Interviewer: What surface of the target does the binder cover?

Designer: A mostly helical patch, with hydrophobic side chains in the middle and polar and charged ones around them. It belongs to an NADH:ubiquinone oxidoreductase-like 20kDa subunit domain-containing protein from Candidatus Verstraetearchaeota. Every structure and change in binding we discuss comes from computation, not measurement.

Interviewer: The target sequence, possibly a single domain, is MSSMKAAFYSLTSCEGCLTTLITNLGPNLEALWRIFDIDYFKLVREPVGGEKVPRVDIAFVEGAVVTSLDRKRISQIRANSSFVVALGTCASCGNIAYSASRGVDLKKRRLRDIEVFEAEPLSSHVNVDFELSGCPVSAEEFTEALLRLLNGIEPKQPDFSVCYECKMRGNRCLLEVGKACLGPLAMGGCGAACPSVGAPCYSCRGPAVEADLAAYLKTIRRHGIPEERAMSAMRAFTGKKIAELLKDGRE

The starting design, a 63-residue minibinder, is MGFDVERAKRILIEMAEEIDDPPARELKRRAEAVRGDVSEMMTLLIQYAAKYDDKSIFKRVFQ

In silico complex, binder last:
């Protein structure tokens, strides 16, 4: 029996997703590596001694594609990996880095001889086999996804919105009190944590599979909530995938 | 769709009952106390698989 190879990579990121996993999963992750005979290694963003990206079965990649080095690195990772997982909302959607980089004069952001571009998710550059959203990613969801992959079962995240969980908890709808909650557009699975304490959802998990922007905009207009406020919240947090949703839905 | 805690609980209890040694009885007791906590349930599954070298529990849980 050949051991499976797995690798963890970090592009341009705050490193929050990998830190969360290490902090919350240590013993369980080591047990899984042993149970399934997994050779794993962590590669840092910068090349080590000019070595090639190793051939692996599964690559977990956190961070957005921002620099010319990131672009080269993600291409190398894709070419040398059987299965690529976008880890976290930065890798899946571009996250706040995308929103911060949009519309800025990027020529003034050159660092040494490295080109800096508008931040993008991995899927803008390579085919991605699975996207595990979250900012940061949930250790619990990562463990479930990993167990499914190790057993040859397709991993999944919720196909429902935050509102589903919000209704199940009996929470008062924040749209009714004038707050620009993004729950109807946001991927559930967090237990509606923010609305449960009176804070609007900011879509930190990216868009729900069946998000309907037109219906959402109609609803917020009915409650007297300015469309601009909702759009500002969307742009601030979930990046390019939200921008694509906005483009499709504003016609 | 997500992780089915109650199904995982039933499967672990069944498999632990077949073994019925002191560690398995402890795993069964801990599983019976789980009240929907996904992380807690997954930890018990991993501990079972590690203790008895039996990763088939994961296929049963996720199918």
């Amino acid at each position: 029996m050949s051991s499976m190879k797995a690798a963890f990579y970090s592009l341009t990121s705050c490193e929050g997703c990998l830190t969360t996993l290490i902090t919350n999963l240590g013993p369980n992750l080591e047990a899984l590596w042993r149970i399934f005979d997994i050779d794993y290694f962590k590669l840092v963003r910068e090349p080590v001694g000019g070595e090639k990206v190793p051939r692996v079965d599964i690559a977990f990649v956190e961070g957005a594609v921002v620099t010319s080095l990131d672009r080269k690195r993600i291409s190398q990772i894709r070419a040398n990996s059987s299965f690529v997982v976008a880890l976290g909302t930065c890798a899946s959607c571009g996250n706040i880095a995308y929103s911060a980089s949009r519309g800025v004069d990027l020529k003034k952001r050159r660092l040494r001889d490295i080109e800096v571009f508008e931040a993008e998710p991995l899927s803008s550059h390579v085919n991605v086999d699975f996207e595990l959203s979250g900012c940061p990613v949930s250790a619990e969801e990562f463990t479930e996804a990993l167990l499914r992959l190790l057993n040859g079962i397709e991993p999944k995240q919720p196909d429902f919105s935050v509102c589903y969980e919000c209704k199940m908890r009996g929470n008062r709808c924040l749209l009714e009190v004038g707050k620009a909650c993004l729950g109807p557009l946001a991927m559930g699975g967090c237990g509606a944590a923010c609305p449960s304490v009176g804070a609007p959802c900011y879509s930190c998990r990216g868009p729900a599979v069946e998000a309907d922007l037109a219906a959402y905009l109609k609803t917020i207009r009915r409650h007297g909530i300015p469309e601009e406020r909702a759009m500002s919240a969307m742009r601030a947090f979930t990046g390019k995938k939200i921008a694509e949703l906005l483009k499709d839905g504003r016609e | 769709m997500g992780f089915d805690v109650e199904r995982a609980k039933r499967i672990l209890i069944e498999m632990a009952e077949e073994i019925d040694d002191p560690p398995a009885r402890e795993l069964k007791r801990r599983a019976e106390a789980v009240r929907g906590d996904v992380s807690e349930m997954m930890t018990l599954l991993i501990q079972y698989a590690a203790k008895y070298d039996d990763k088939s529990i994961f296929k049963r849980v996720f199918q």

How do they meet?

Designer: The binder's helix 3 runs across the target's Glu140, Thr143, Glu144, Asn28, Leu32 and Ile35. Its helix 4 covers Phe36, Leu147, Arg148 and Asn151, and its N-terminal loop reaches Glu144. Each mutant is compared with the template, the best design so far.

Interviewer: Take F58I with F62M. The binder's Phe58 rests on the target's Phe36 and Leu147, and its Phe62 on Glu144, Leu147 and Arg148.

Designer: That pair is expected to hurt badly, and no reliable bound arrangement emerges. Removing both rings may leave the hydrophobic patch poorly covered, though I can't divide the blame.

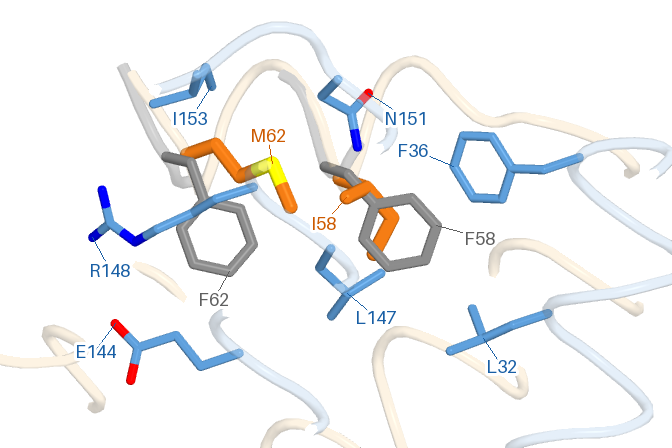
F58I and F62M overlaid on the template's pose near the target's Phe36, Leu147 and Arg148, with old side chains gray, new ones orange and target residues blue. In every panel, a dashed line is a polar contact in that particular model; the text counts only contacts that most of the models share.

Interviewer: What about F3L with F58L? The binder's Phe3 hydrogen-bonds through its backbone to the target's Glu144, and Phe58 lies on Phe36 and Leu147.

Designer: This mutant is expected to hurt, and its placement is uncertain. Leucine retains the backbone needed for that bond, so side-chain packing is the likelier problem, at either position.

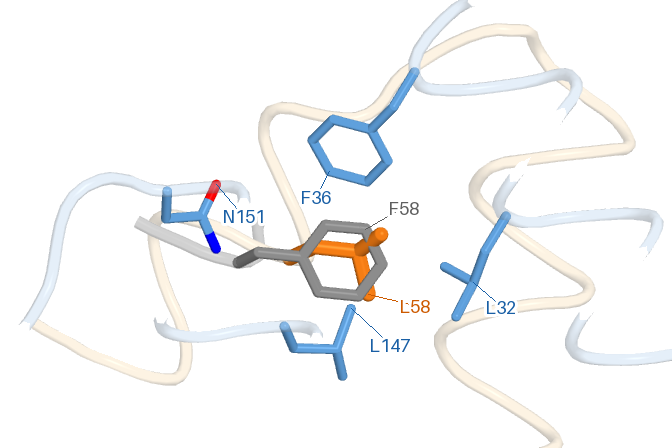
F58L beside the target's Leu32, Phe36, Leu147 and Asn151.

Interviewer: And F62L alone, replacing the ring that meets the target's Glu144, Leu147 and Arg148?

Designer: It is expected to help, and becomes the template. Leu62 keeps Leu147 and Arg148 but leaves Glu144, while the binder's Ser39 loses a hydrogen bond to Glu140. Contacts alone don't explain the gain; perhaps a smaller hydrophobic group settles more easily here.

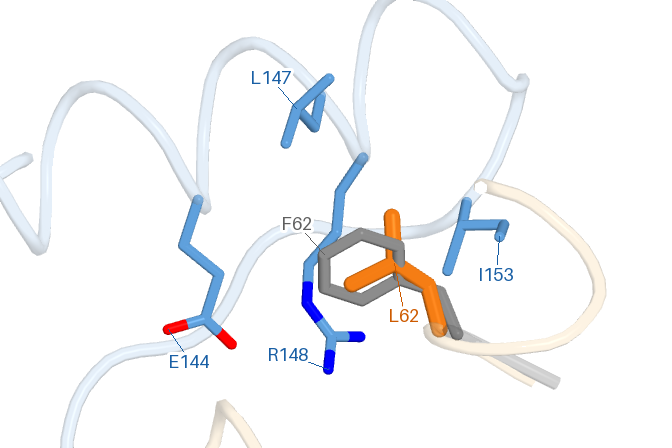
F62L among the target's Glu144, Leu147, Arg148 and Ile153.

Interviewer: The binder's Met42 lies against the target's Thr143 and Glu144. How does M42L fare?

Designer: It is expected to hurt a great deal, with no dependable docking. Leucine branches nearer the backbone than methionine does, which may fit poorly against the target's helix.

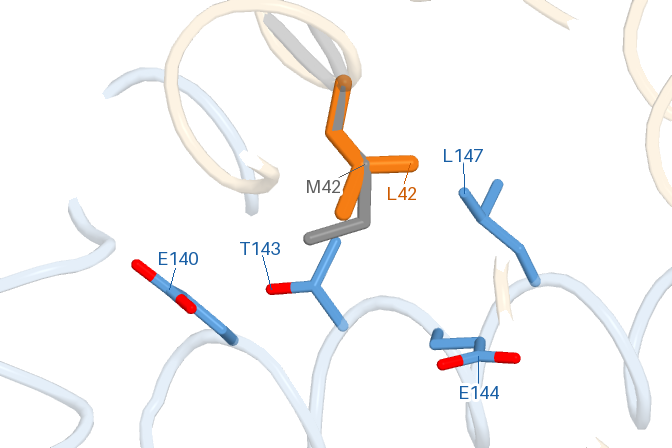
M42L overlaid on the template's pose near the target's Glu140, Thr143, Glu144 and Leu147.

Interviewer: Suppose we combine E26K and M42Q. The binder's Glu26, in helix 2, has no lasting target contact, and Met42 again starts on Thr143 and Glu144.

Designer: Together they are expected to help greatly, and both enter the template. Gln42 hydrogen-bonds to the backbone of the target's Glu140 and sits against Glu140 and Thr143. Glutamine has roughly methionine's reach, with an amide suited to this polar spot. Lys26 makes no stable contact, but reversing a charge could affect the fold or long-range attraction, so neither substitution gets sole credit.

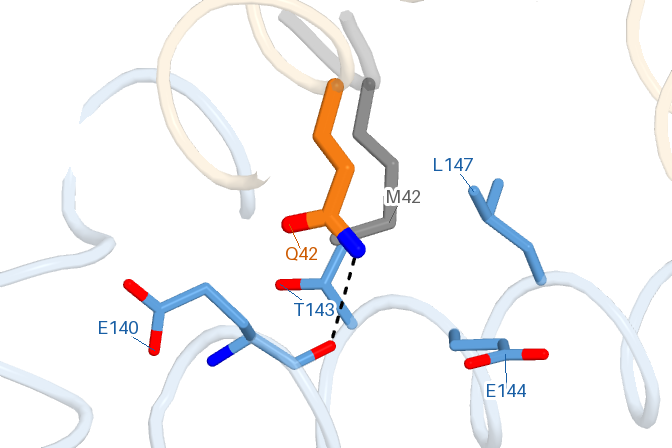
M42Q beside the target's Glu140, Thr143, Glu144 and Leu147.

Interviewer: Then Q42M with I46R? The binder's Gln42 has that bond to Glu140, and its Ile46 touches the target's Asn28 and Leu32.

Designer: These are expected to hurt severely, and the binder finds no convincing position. Methionine can't make the amide's hydrogen bond, and arginine brings a long, charged chain toward hydrophobic Leu32. Either could be responsible.

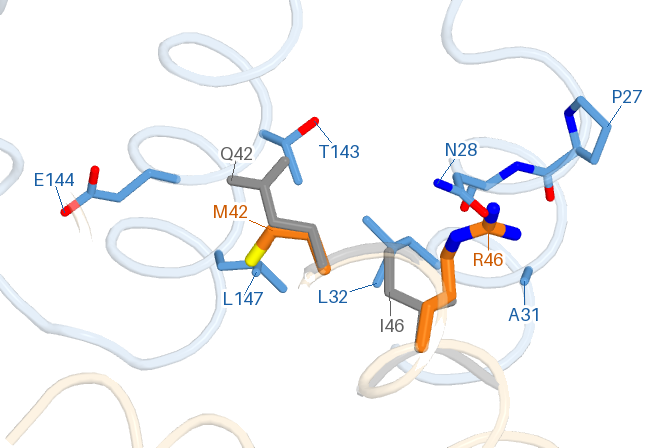
Q42M and I46R overlaid on the template's pose near the target's Asn28, Leu32, Thr143 and Glu144.

Interviewer: Consider F3I with L62V. In this template, Phe3 both bonds to and leans on the target's Glu144, while Leu62 touches Leu147, Arg148 and Ile153.

Designer: The mutant is expected to hurt substantially. Ile3 only grazes Glu144 and loses the bond. Val62 keeps Arg148 and Ile153, even adding a backbone hydrogen bond to Arg148, but loses Leu147. Elsewhere, the binder's Phe58 gains Ile35 and its Lys59 leaves Asn151. The new contacts apparently can't repay those lost.

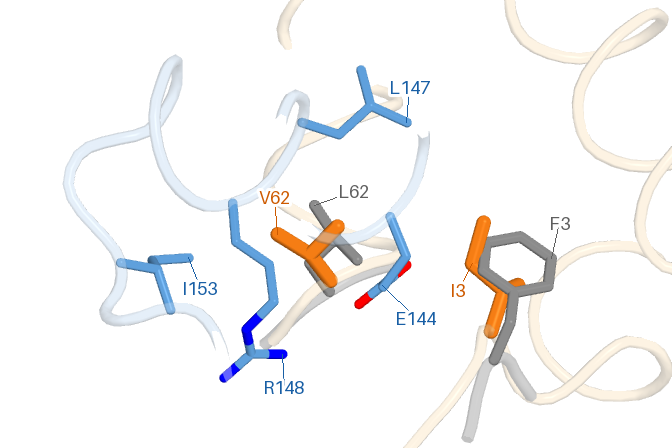
F3I and L62V near the target's Glu144, Leu147, Arg148 and Ile153.

Interviewer: The binder's Phe58 now spans the target's Leu32, Phe36 and Leu147. What does F58M do?

Designer: On its own, it is expected to hurt. Met58 holds Phe36 and Leu147 and reaches Asn151, but gives up Leu32. A broad, rigid ring probably fills this hydrophobic space better than a flexible chain.

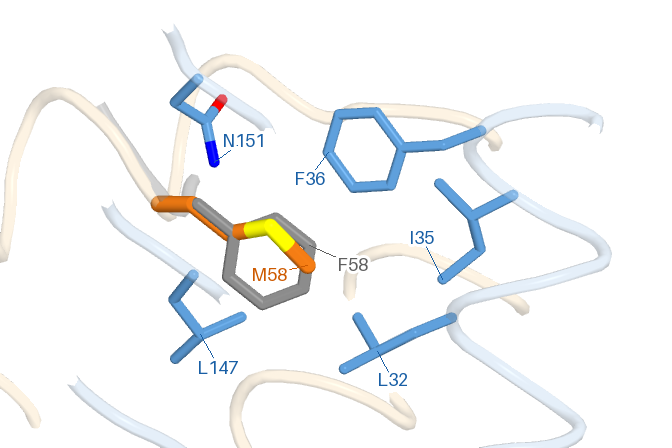
F58M among the target's Leu32, Ile35, Phe36, Leu147 and Asn151.

Interviewer: How about Q42F with L62F? Gln42 sits on the target's Glu140 and Thr143, and Leu62 on Leu147, Arg148 and Ile153.

Designer: That combination is expected to hurt heavily, leaving no trustworthy model of the complex. A ring at 42 can't bond to the Glu140 backbone and may crowd the helix. The other substitution undoes an earlier gain, so both may contribute.

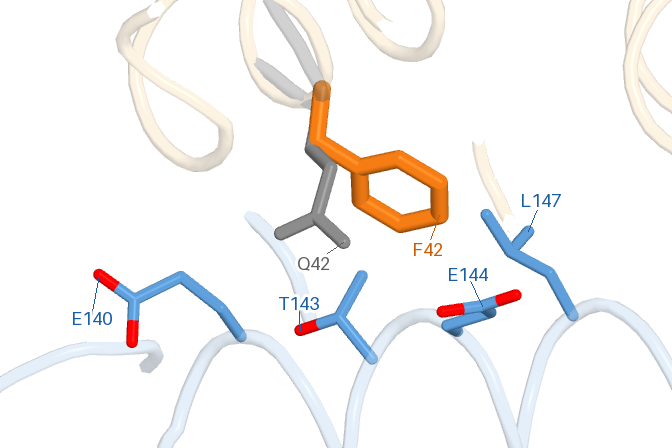
Q42F overlaid on the template's pose near the target's Glu140, Thr143, Glu144 and Leu147.

Interviewer: And Q42F with S39N? The binder's Ser39 touches the target's Glu140, as Gln42 does.

Designer: It is expected to hurt sharply, without a settled binding position. Phe42 is common to this mutant and the previous one, which casts suspicion on it, but asparagine's extra bulk could also disturb the fit at Glu140.

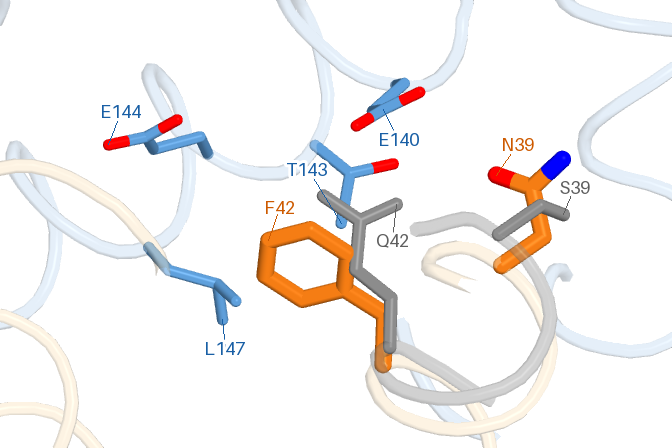
S39N and Q42F with the target's Glu140, Thr143, Glu144 and Leu147.

Interviewer: What happens with I46V and K55Q? Ile46 meets the target's Asn28 and Leu32, and the binder's Lys55 lies along Ile35 and Phe36.

Designer: Shortening both is expected to hurt. Val46 keeps the same partners, while Gln55 retains only Phe36. Lysine's long hydrocarbon stem can cover hydrophobic surface, so losing Ile35 may matter, though valine might also pack more loosely.

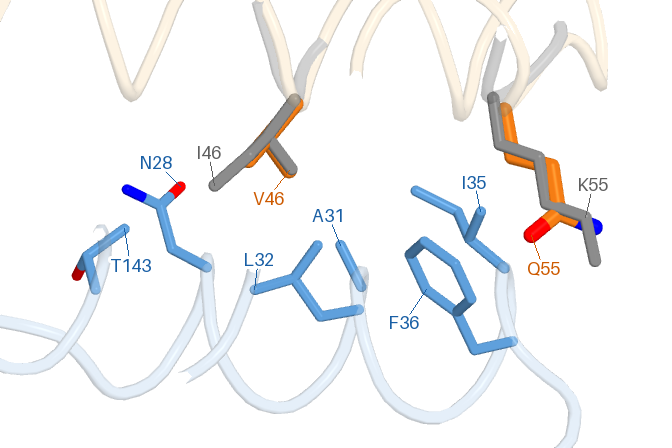
I46V and K55Q near the target's Asn28, Leu32, Ile35 and Phe36.

Interviewer: The binder's Ala8, in helix 1, has no regular contact with the target. What about A8G?

Designer: It is expected to make little difference, so the template stays. Gly8 makes no lasting contact either. Glycine tends to weaken helices, but no clear cost shows here.

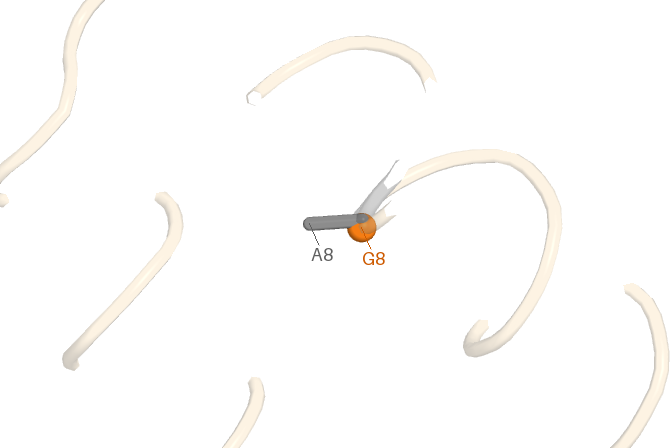
A8G, with no target residue close enough to be drawn.

Interviewer: Take L62F by itself, replacing the leucine on the target's Leu147, Arg148 and Ile153.

Designer: Restoring the ring is expected to hurt. Phe62 keeps Leu147 and Arg148 but trades Ile153 for Glu144, a hydrophobic neighbour for a charged one. That may be the cost, and the outcome agrees with the earlier preference for leucine.

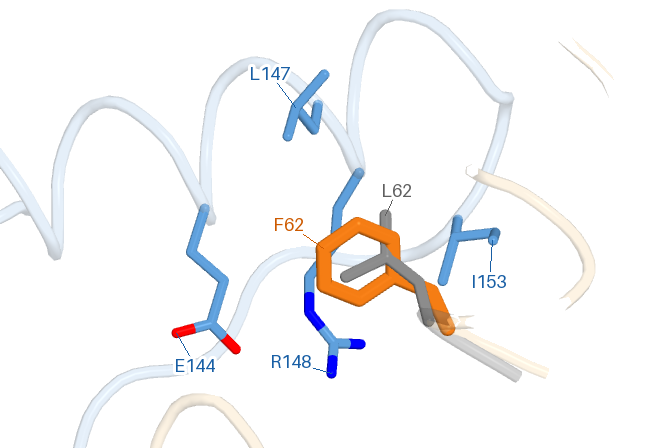
L62F among the target's Glu144, Leu147, Arg148 and Ile153.

Interviewer: And F3Y with Q63K? Phe3 holds the target's Glu144, while the binder's terminal Gln63 just brushes Ile153.

Designer: They are expected to hurt considerably, and the binder's location becomes unclear. The added hydroxyl might displace the N-terminal loop, or the lysine might be repelled by the target's Arg148. With no reliable contacts, both are guesses.

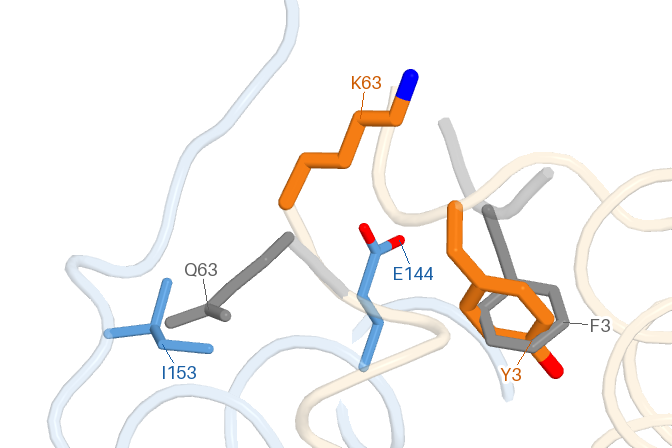
F3Y and Q63K overlaid on the template's pose near the target's Glu144 and Ile153.

Interviewer: What of V38Y with F58S? The binder's Val38 touches the target's Glu140, and Phe58 covers Leu32, Phe36 and Leu147.

Designer: This pair is expected to hurt badly, with no credible bound arrangement. Small, polar serine would leave the hydrophobic centre uncovered, and tyrosine may be too bulky beside Glu140.

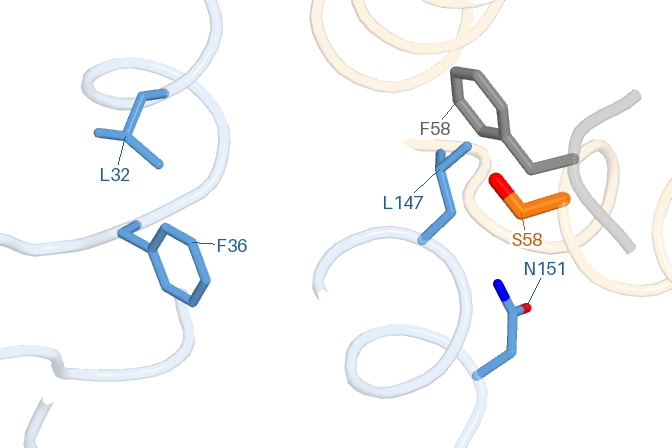
F58S beside the target's Leu32, Phe36, Leu147 and Asn151.

Interviewer: The binder's Ala50 rests on the target's Ile35. How does A50G do?

Designer: It is expected to leave binding about the same, and isn't carried forward. Gly50 hardly reaches Ile35, which suggests that the methyl group contributes little.

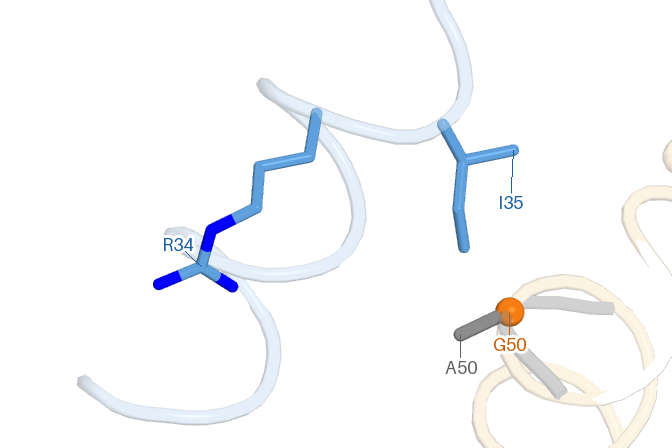
A50G near the target's Arg34 and Ile35.

Interviewer: Which design comes out best overall?

Designer: The one carrying E26K, M42Q and F62L. It is predicted to bind far better than the start, with a confidently modelled interface. Its sequence is MGFDVERAKRILIEMAEEIDDPPARKLKRRAEAVRGDVSEMQTLLIQYAAKYDDKSIFKRVLQ

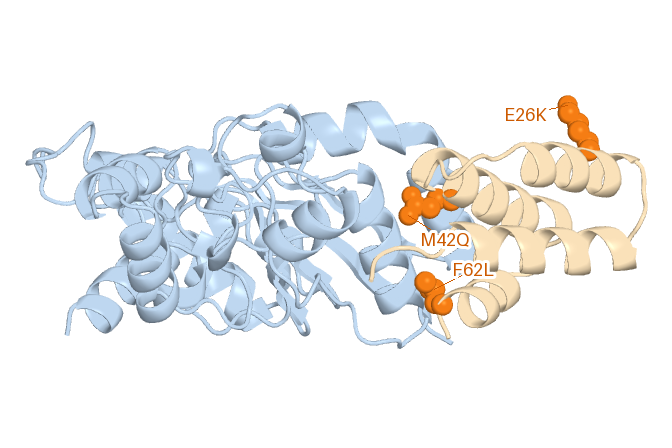
The final complex, with the target pale blue, the binder pale orange and side chains that differ from the start as orange spheres.

Interviewer: So what does this target want from a binder?

Designer: The predictions favor hydrophobic coverage at the centre, with phenylalanine at binder position 58 over the target's Leu32, Phe36 and Leu147, and leucine at 62 against Leu147, Arg148 and Ile153. These two have the clearest support, since each is changed alone. At the polar edge they favor glutamine at 42, bonding to the Glu140 backbone, although it arrives together with Lys26.

They also favor keeping the binder's Phe3 on Glu144, Ile46 on Asn28 and Leu32, and Lys55 along Ile35 and Phe36, though that evidence comes from paired substitutions. The binder's Thr43 hydrogen-bonds to Asn28 but is never varied, and positions 8 and 50 tolerate glycine. The predictions argue against giving up the ring at 58, putting one at 62, or placing leucine at 42. More tentatively, they discourage a ring at 42, valine at 62 and arginine at 46.